# Designing a minibinder against an Ancylomarina HTH domain

A binder at this site had to cover exposed leucine, isoleucine and tyrosine side chains while accommodating the lysine and arginines beside them. Nonpolar groups favor burial, whereas burying a charge without a partner is costly. The target was an HTH domain-containing protein from Ancylomarina, possibly one domain of it, and the binder had 93 residues. All structures and binding outcomes here were computed, and none was measured.

Target sequence: MDYVTYSEKLQYIKSLAKRGATGSCKELAEKLNVSESTVKRMIRCLRILGVNIKFCNYRRSYKIISED

Starting binder: NEADERLVSRSDVQRVALPIAGQFESLRQSGMATRSVLQRAMSSILRKMGVSPVLERVVRRKGNKLIDMFVADAERGPAGEAAAAAAEDEENN

Predicted complex (target, then binder):
């Protein structure tokens, strides 16, 4: 956990979002030991890289919308 | 161009672009996230990885969007970044 790189954290977010297991932005920030601002930047980064990730208010979690 | 993206796998693009994003974040934390610095960092990483010309073009296009994001975030400061990100994360269900 202490030396998890930024790129590894991005992959972890993607993995959790596939299962709807990220929780809210605040909960995800706690899991990754980063600020909420950093989480929001990481979400934007994933979107730029082609990951269709969105926050689902009903599940209170990020989810990936599958695309080919 | 956009046709190039159909010639490479999404996993290959992400595999090459993720280290670039990591370096951009390191430069941001060091206060060095200017456009010229980020462009040089991306070019250095791509040169070292030696990827195909098509994959390089796709990664550079996405990398340029990342550069735009990182530069804009640095110019706006933390408060502006938080407000913009909050507006983008909301959606109806």
């Amino acid at each position: 956990m202490d030396y998890v790189t930024y790129s590894e954290k991005l992959q972890y977010i993607k993995s959790l979002a596939k299962r709807g297991a990220t929780g809210s932005c605040k909960e995800l920030a706690e899991k990754l030991n980063v600020s909420e601002s950093t989480v929001k930047r990481m979400i934007r980064c994933l979107r730029i890289l082609g990951v269709n990730i969105k926050f689902c208010n009903y599940r209170r979690s990020y989810k990936i919308i599958s695309e080919d | 161009n956009e046709a190039d993206e159909r010639l490479v796998s999404r996993s290959d693009v992400q595999r090459v672009a993720l280290p670039i994003a990591g370096q951009f974040e390191s430069l941001r934390q060091s206060g060095m996230a200017t456009r010229s610095v980020l462009q040089r960092a991306m070019s250095s990483i791509l040169r070292k990885m030696g990827v195909s010309p098509v994959l390089e073009r796709v990664v550079r296009r996405k990398g340029n969007k990342l550069i735009d994001m990182f530069v804009a975030d640095a110019e706006r400061g933390p408060a502006g970044e938080a407000a913009a990100a909050a507006a983008e994360d909301e959606e109806n269900n």

Each variant was made from the best design so far, called the parent sequence, and compared with it. Target residues are always marked as such, and all other positions belong to the binder, which met the target mainly through helices 2 and 4.

## Variant 1

The substitutions were Q to K at position 14, L to D at 66 and A to K at 85. Q14, on helix 2, had hydrogen-bonded to target K14 and touched target L49. L66, on helix 4, had rested on target C45 and I48, and loop residue A85 on target K40.

The variant was predicted to bind far worse and was dropped. No reliable bound arrangement emerged. Two lysines introduced near target lysines and a carboxylate facing a nonpolar patch were all plausible causes.

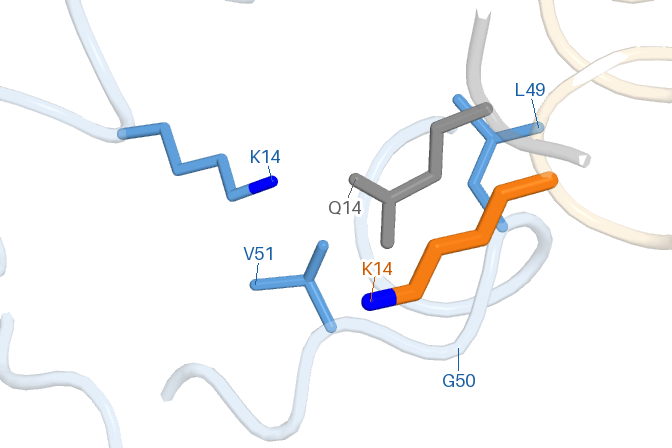
Q to K at position 14 with target K14, L49, G50 and V51; close-ups show old side chains in gray, new ones in orange and target residues in blue. These views use one predicted model apiece and draw its polar contacts as dashes; the text counts only contacts that most of the models share.

## Variant 2

Helix 2 received Q to E at position 14 and L to F at 18. Q14 had contacted target K14 and L49, while L18 lay against target L10, Q11 and L49.

Predicted to bind better, this variant became the parent sequence. E14 formed a salt bridge with target K14, and F18 kept the leucine's partners while adding target S7, K14 and L46. Elsewhere, E88 paired with target R44 and R10 left target E67. Charge complementarity and fuller packing may both have helped.

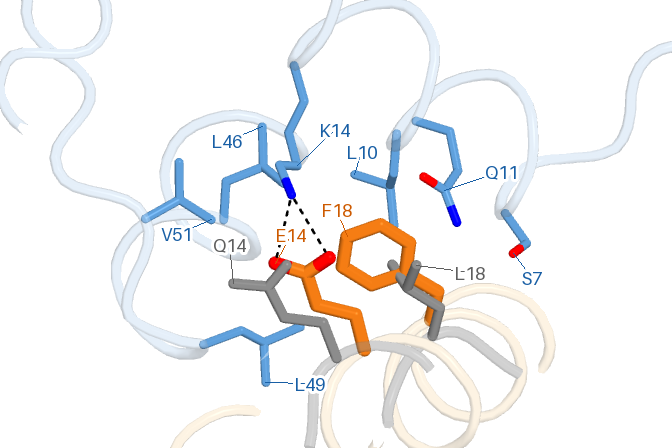
L to F at position 18 and Q to E at 14, with target S7, L10, Q11, K14, L46 and L49.

## Variant 3

On helix 4, L went to N at position 66 and M to F at 69. L66 had covered target C45, I48 and L49, and M69 had lain along target R41, R44 and I48.

This pair was predicted to bind far worse and was discarded. The model could not place the binder with confidence. Asparagine may have suited the nonpolar patch poorly, or a rigid ring may not have fitted where flexible methionine had.

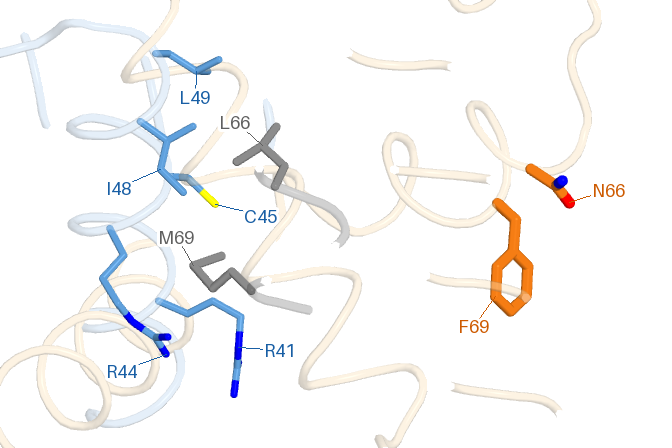
M to F at position 69 and L to N at 66, laid onto the parent's pose, with target R41, R44, C45, I48 and L49.

## Variant 4

This variant combined E to S at position 14, D to N at 73 and D to L at 89. Each old residue had formed salt bridges: E14 with target K14, D73 (helix 4) with target R41 and R44, and D89 (helix 5) with target K40.

It was predicted to bind worse and was not kept. S14 and N73 only grazed target K14 and R41, respectively, and L89 had no lasting partner. R28, K65 and M69 also lost contacts. Removing three negative charges from opposite a basic surface probably explained the decline.

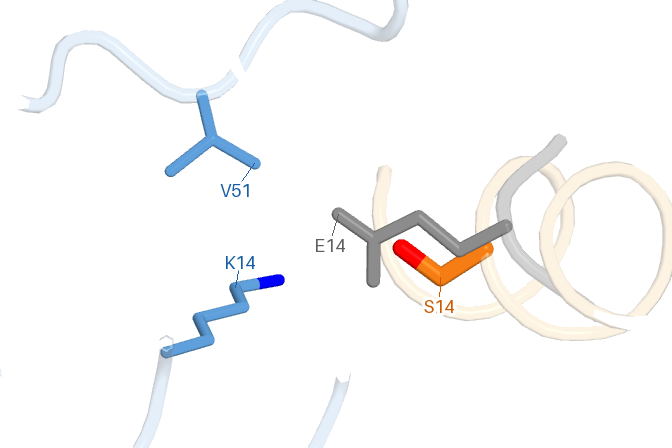
E to S at position 14, with target K14 and V51.

## Variant 5

R became Y at position 28, and N became D at 92. R28, on helix 2, had pressed against target R41 despite their like charges; N92, on helix 5, had brushed target R47.

Predicted binding was about the same, so the parent sequence stayed. Y28 still touched target R41. D92 formed a salt bridge with target R47, contacted target K54 and F55, and hydrogen-bonded to the F55 backbone. These apparently favorable changes brought no evident gain, perhaps because they were peripheral.

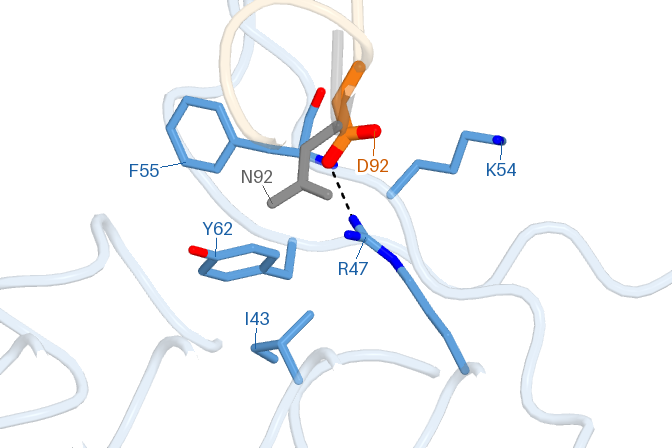
N to D at position 92, with target R47, K54 and F55.

## Variant 6

Leucine entered twice, as P to L at position 19 (helix 2) and I to L at 45 (helix 3). P19 had only skimmed target S7, and I45 had no consistent target contact.

The variant was predicted to bind about as well and was set aside. L19 reached target Y3, V4 and S7, and L45 grazed target Y3. Q23 and Q29 also met the target's N-terminus, while F18 lost target K14. Extra contact at this edge seemed to count for little.

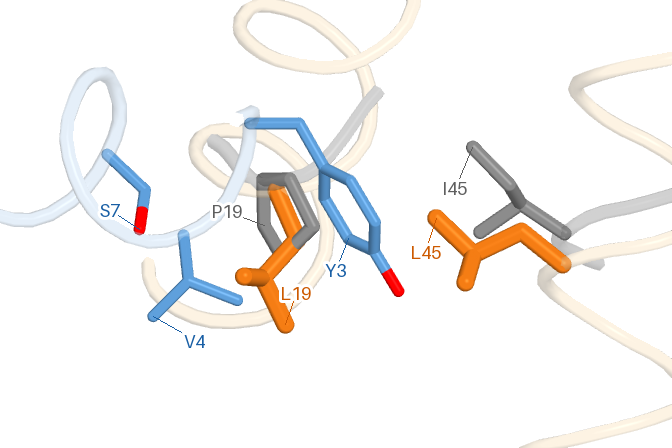
P to L at position 19 and I to L at 45, with target Y3, V4 and S7.

## Variant 7

Here F changed to W at position 18, and N to D at 92. F18 had sat among target S7, L10, Q11, K14, L46 and L49, while N92 lightly touched target R47.

The combination was predicted to bind worse and was dropped. W18 kept similar neighbors, with a backbone hydrogen bond to target S7, and D92 again paired with target R47. However, E14 lost its packing against target K14, and A17 against target L49. Since D92 had been tolerated in variant 5, the bulkier indole was the likelier cause.

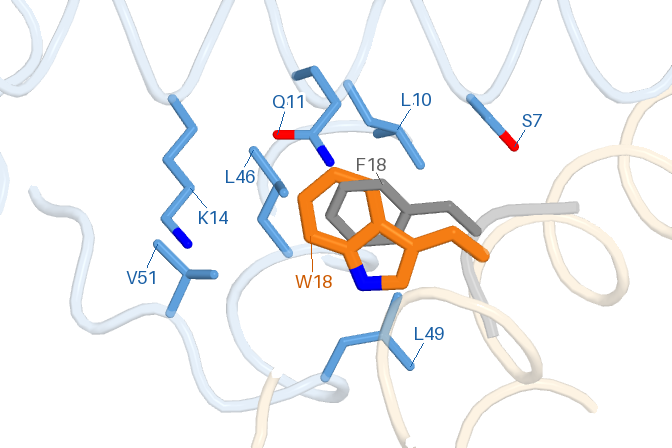
F to W at position 18, with target S7, L10, Q11, K14, L46 and L49.

## Variant 8

The substitutions were A to F at position 21, F to H at 70 and A to E at 85. A21, on helix 2, had touched target Y6; F70, on helix 4, had covered target R41 and C45; and A85 had met target K40 through packing and a backbone hydrogen bond.

The parent sequence remained, as this variant was predicted to bind worse. F21 contacted target C45 and L49 instead of Y6, H70 scarcely reached target R41, and E85 paired with target R44. M69 lost target I48, and D73 its bridge to target R41. Crowding at 21 or poorer packing at 70 could have unsettled helix 4.

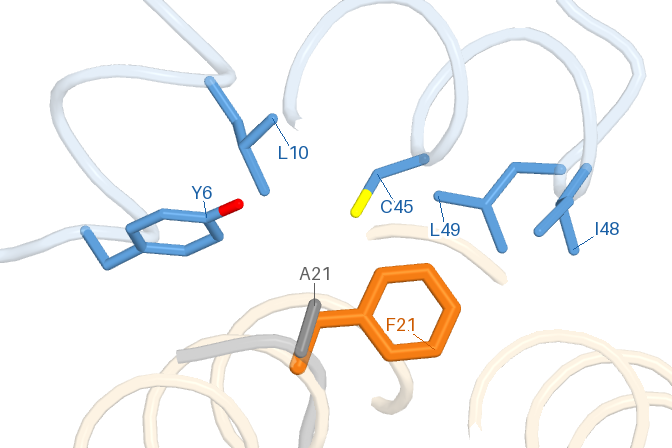
A to F at position 21, with target Y6, L10, C45, I48 and L49.

## Variant 9

A was replaced by P at position 17, and D by L at 89. A17, within helix 2, had rested on target L49, and D89 had paired with target K40.

This variant was predicted to bind far worse and was abandoned. P17 still touched target L49, L89 made no persistent contact, and F18 lost target K14. These small shifts hardly explained so large a decline. Proline lacks the amide hydrogen a helix needs and may have strained helix 2, though the lost salt bridge could have contributed.

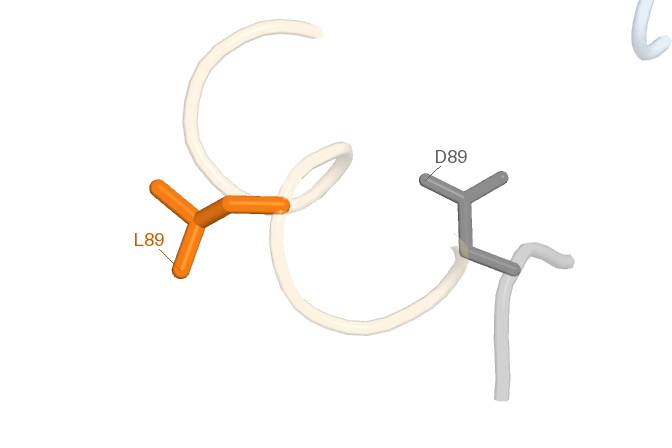
D to L at position 89, with the old binder laid onto the new pose and no target residue near enough to draw.

## Variant 10

This variant carried A to V at position 21 and K to M at 62. A21 had contacted target Y6, and K62, on helix 4, target L49.

No real change in binding was predicted, and neither substitution was kept. V21 added target L10 and C45, while M62 stayed on target L49. F18 lost target K14 and E88 its bridge to target R44, possibly offsetting the added packing.

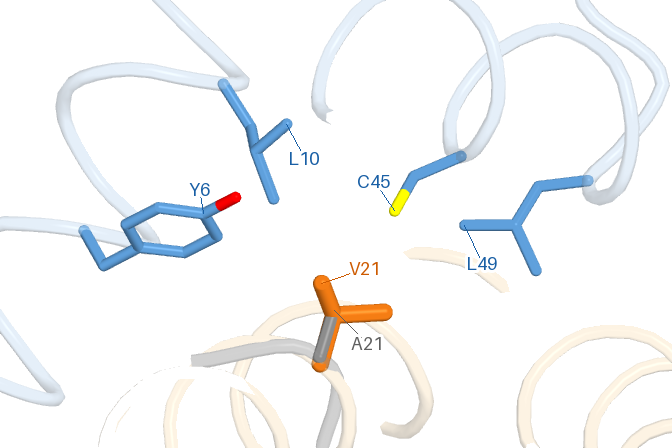
A to V at position 21, with target Y6, L10, C45 and L49.

## Variant 11

E went to D at position 14, A to V at 17 and E to Q at 88. E14 and E88 (helix 5) had formed salt bridges with target K14 and R44, respectively, and E88 also touched target K40. A17 had lain against target L49.

Together they were predicted to bind worse and were rejected. D14 kept the salt bridge but not the packing, V17 remained on target L49, and Q88 only brushed target R47. The shorter acid, valine's weaker helix preference or the lost charge could each have mattered.

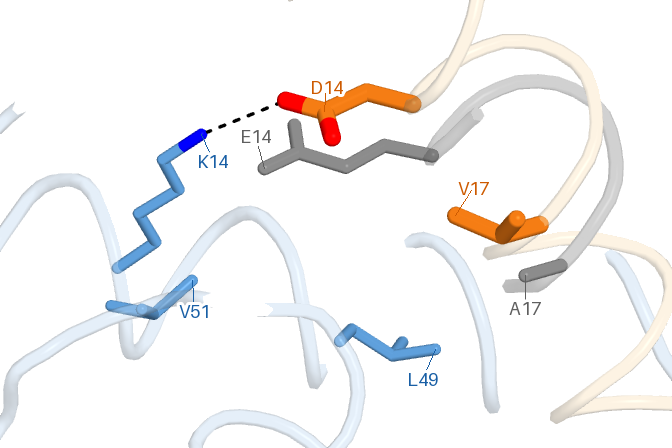
E to D at position 14 and A to V at 17, with target K14, L49 and V51.

## Variant 12

Helix 4 took V to A at position 54 and K to Y at 62. V54 had no regular target partner, and K62 had touched target L49.

The prediction was for essentially unchanged binding, so the parent sequence stood. A54 stayed clear of the target and Y62 lay on target L49. R10 gained a hydrogen bond to that residue's backbone, while F18 and E88 lost contacts. Position 62 appeared permissive.

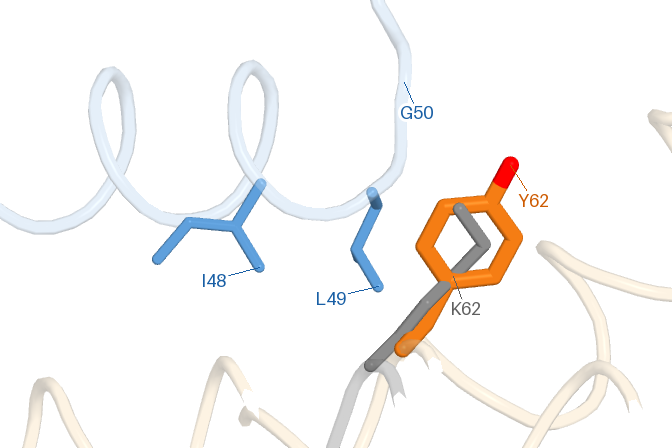
K to Y at position 62, with target I48, L49 and G50.

## Variant 13

The substitutions were A to I at position 21, K to D at 62 and E to Y at 91. A21 had touched target Y6 and K62 target L49, whereas E91, on helix 5, had no stable contact.

The variant was predicted to bind better, and all three were carried into the new parent sequence. I21 nestled against target Y6, L10 and C45, D62 remained on target L49, and Y91 found no partner. F18 lost target K14. Isoleucine may have filled the space more fully than valine had with the same neighbors, although the charge reversal at 62 could also have helped near this basic target.

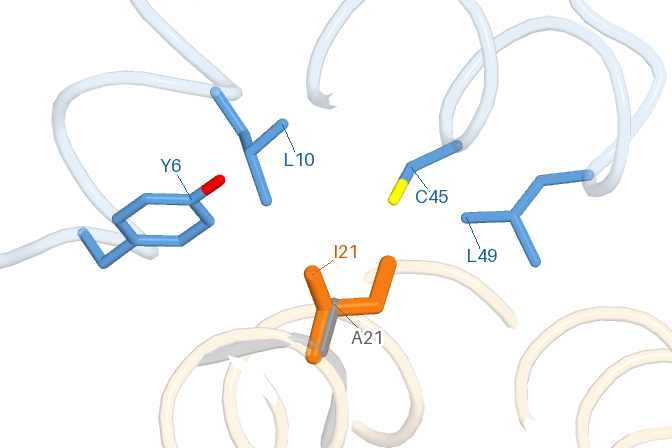
A to I at position 21, with target Y6, L10, C45 and L49.

## Variant 14

Helix 2 received R to Y at position 10, I to V at 21 and E to Q at 25. R10 had hydrogen-bonded to the backbone of target G50, and I21 had contacted target Y6, L10 and C45. E25 had touched target Y6 and paired with target R41.

This set was predicted to bind worse and was dropped. Y10 lost hold of the target, V21 kept the same neighbors, and Q25 retained only target Y6, though L66 gained target L49. Two lost polar interactions and a smaller side chain probably shared responsibility.

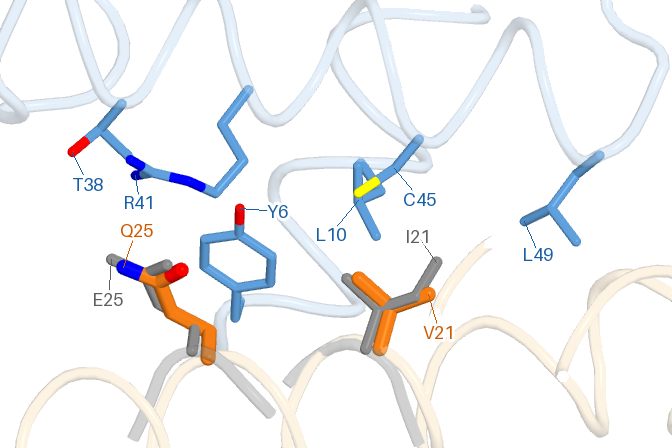
I to V at position 21 and E to Q at 25, with target Y6, L10, R41 and C45.

## Variant 15

F became Q at position 18, I became M at 21 and E became V at 25. F18 had covered target S7, L10, Q11, L46 and L49; I21, target Y6, L10 and C45; and E25, target Y6 and R41.

Predicted to bind far worse, the variant was discarded. It yielded no trustworthy model of the complex. Losing the central ring and a salt bridge while reshaping position 21 likely disrupted helix 2's binding face.

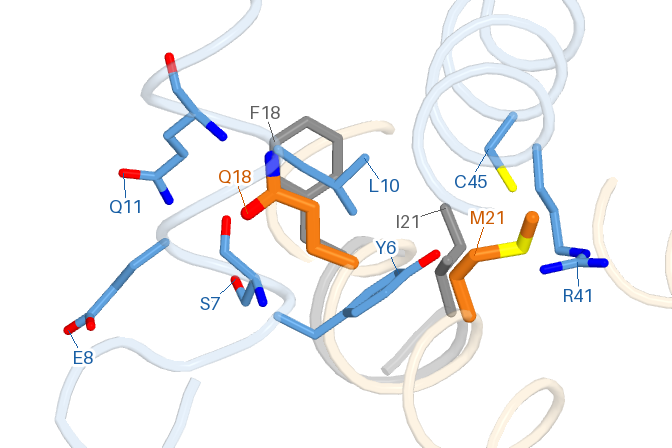
F to Q at position 18 and I to M at 21, laid onto the parent's pose, with target Y6, S7, L10, Q11 and C45.

## Variant 16

The substitutions were S to M at position 26 (helix 2), A to S at 82 (a loop) and D to E at 89. None of the old residues held a lasting target contact in this parent sequence.

Binding was predicted to be much the same, and nothing was carried forward. M26 and S82 stayed off the target, and E89 just grazed target F55, consistent with positions outside the main interface.

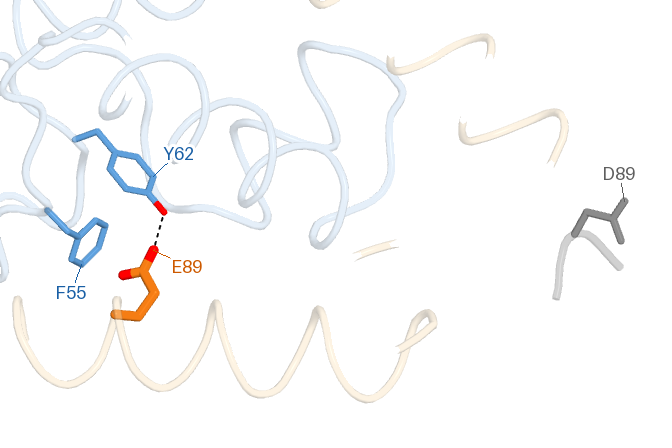
D to E at position 89, with the old binder laid onto the new pose, beside target F55 and Y62.

## Variant 17

On helix 4, D changed to Y at position 62 and K to Q at 65. D62 had rested on target L49, and K65 on target I48.

The variant was predicted to bind comparably and was not adopted. Y62 touched both target I48 and L49, and Q65 stayed on target I48. D89 paired with target R47, while R10 lost its bond to target G50. Neither substituted position seemed to need its charge.

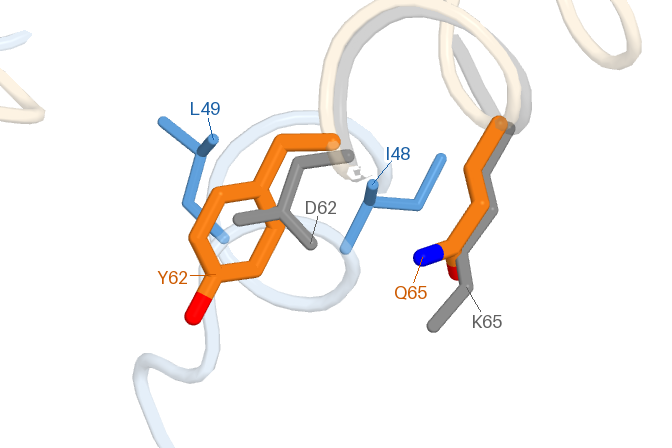
D to Y at position 62 and K to Q at 65, with target I48 and L49.

## The final design and the target's preferences

Variant 13 was the best overall, carrying E14, F18, I21, D62 and Y91. It was predicted to bind far better than the starting design, with a confidently modelled interface.

Final binder: NEADERLVSRSDVERVAFPIIGQFESLRQSGMATRSVLQRAMSSILRKMGVSPVLERVVRRDGNKLIDMFVADAERGPAGEAAAAAAEDEYNN

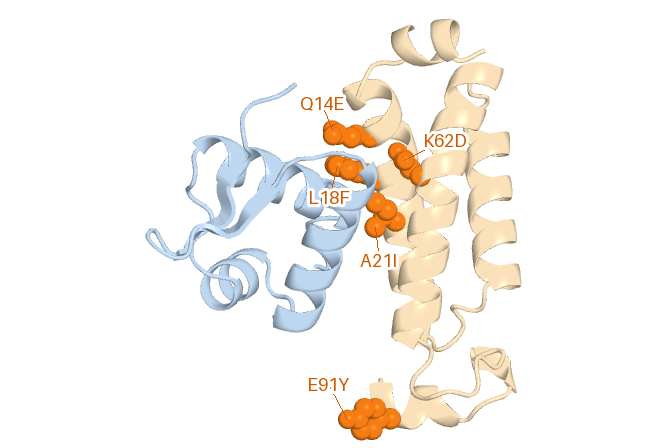
The final complex, with the target in pale blue, the binder in pale orange and side chains that differ from the start as orange spheres.

Because substitutions always came in groups, single-position preferences remained inferences. The predictions favored a nonpolar center on helices 2 and 4. On helix 2, this meant phenylalanine at 18 against target L10, L46 and L49, isoleucine at 21 against target Y6, L10 and C45, and alanine at 17. On helix 4, L66, M69 and F70 covered target C45, I48 and the adjacent arginines.

Around that center, the predictions favored acids facing the target's basic residues: E14 for target K14, E25 for target R41, and D73 for target R41 and R44. R10 added a hydrogen bond to the target backbone. Position 62 accepted varied side chains, and added contacts from 19 or 92 brought no predicted gain. Changes to avoid, judging by the variants predicted to bind worse, were polar residues at 18, 66 or 70, tryptophan at 18, phenylalanine at 21 or 69, proline at 17, and loss of the acids at 14, 25 or 73.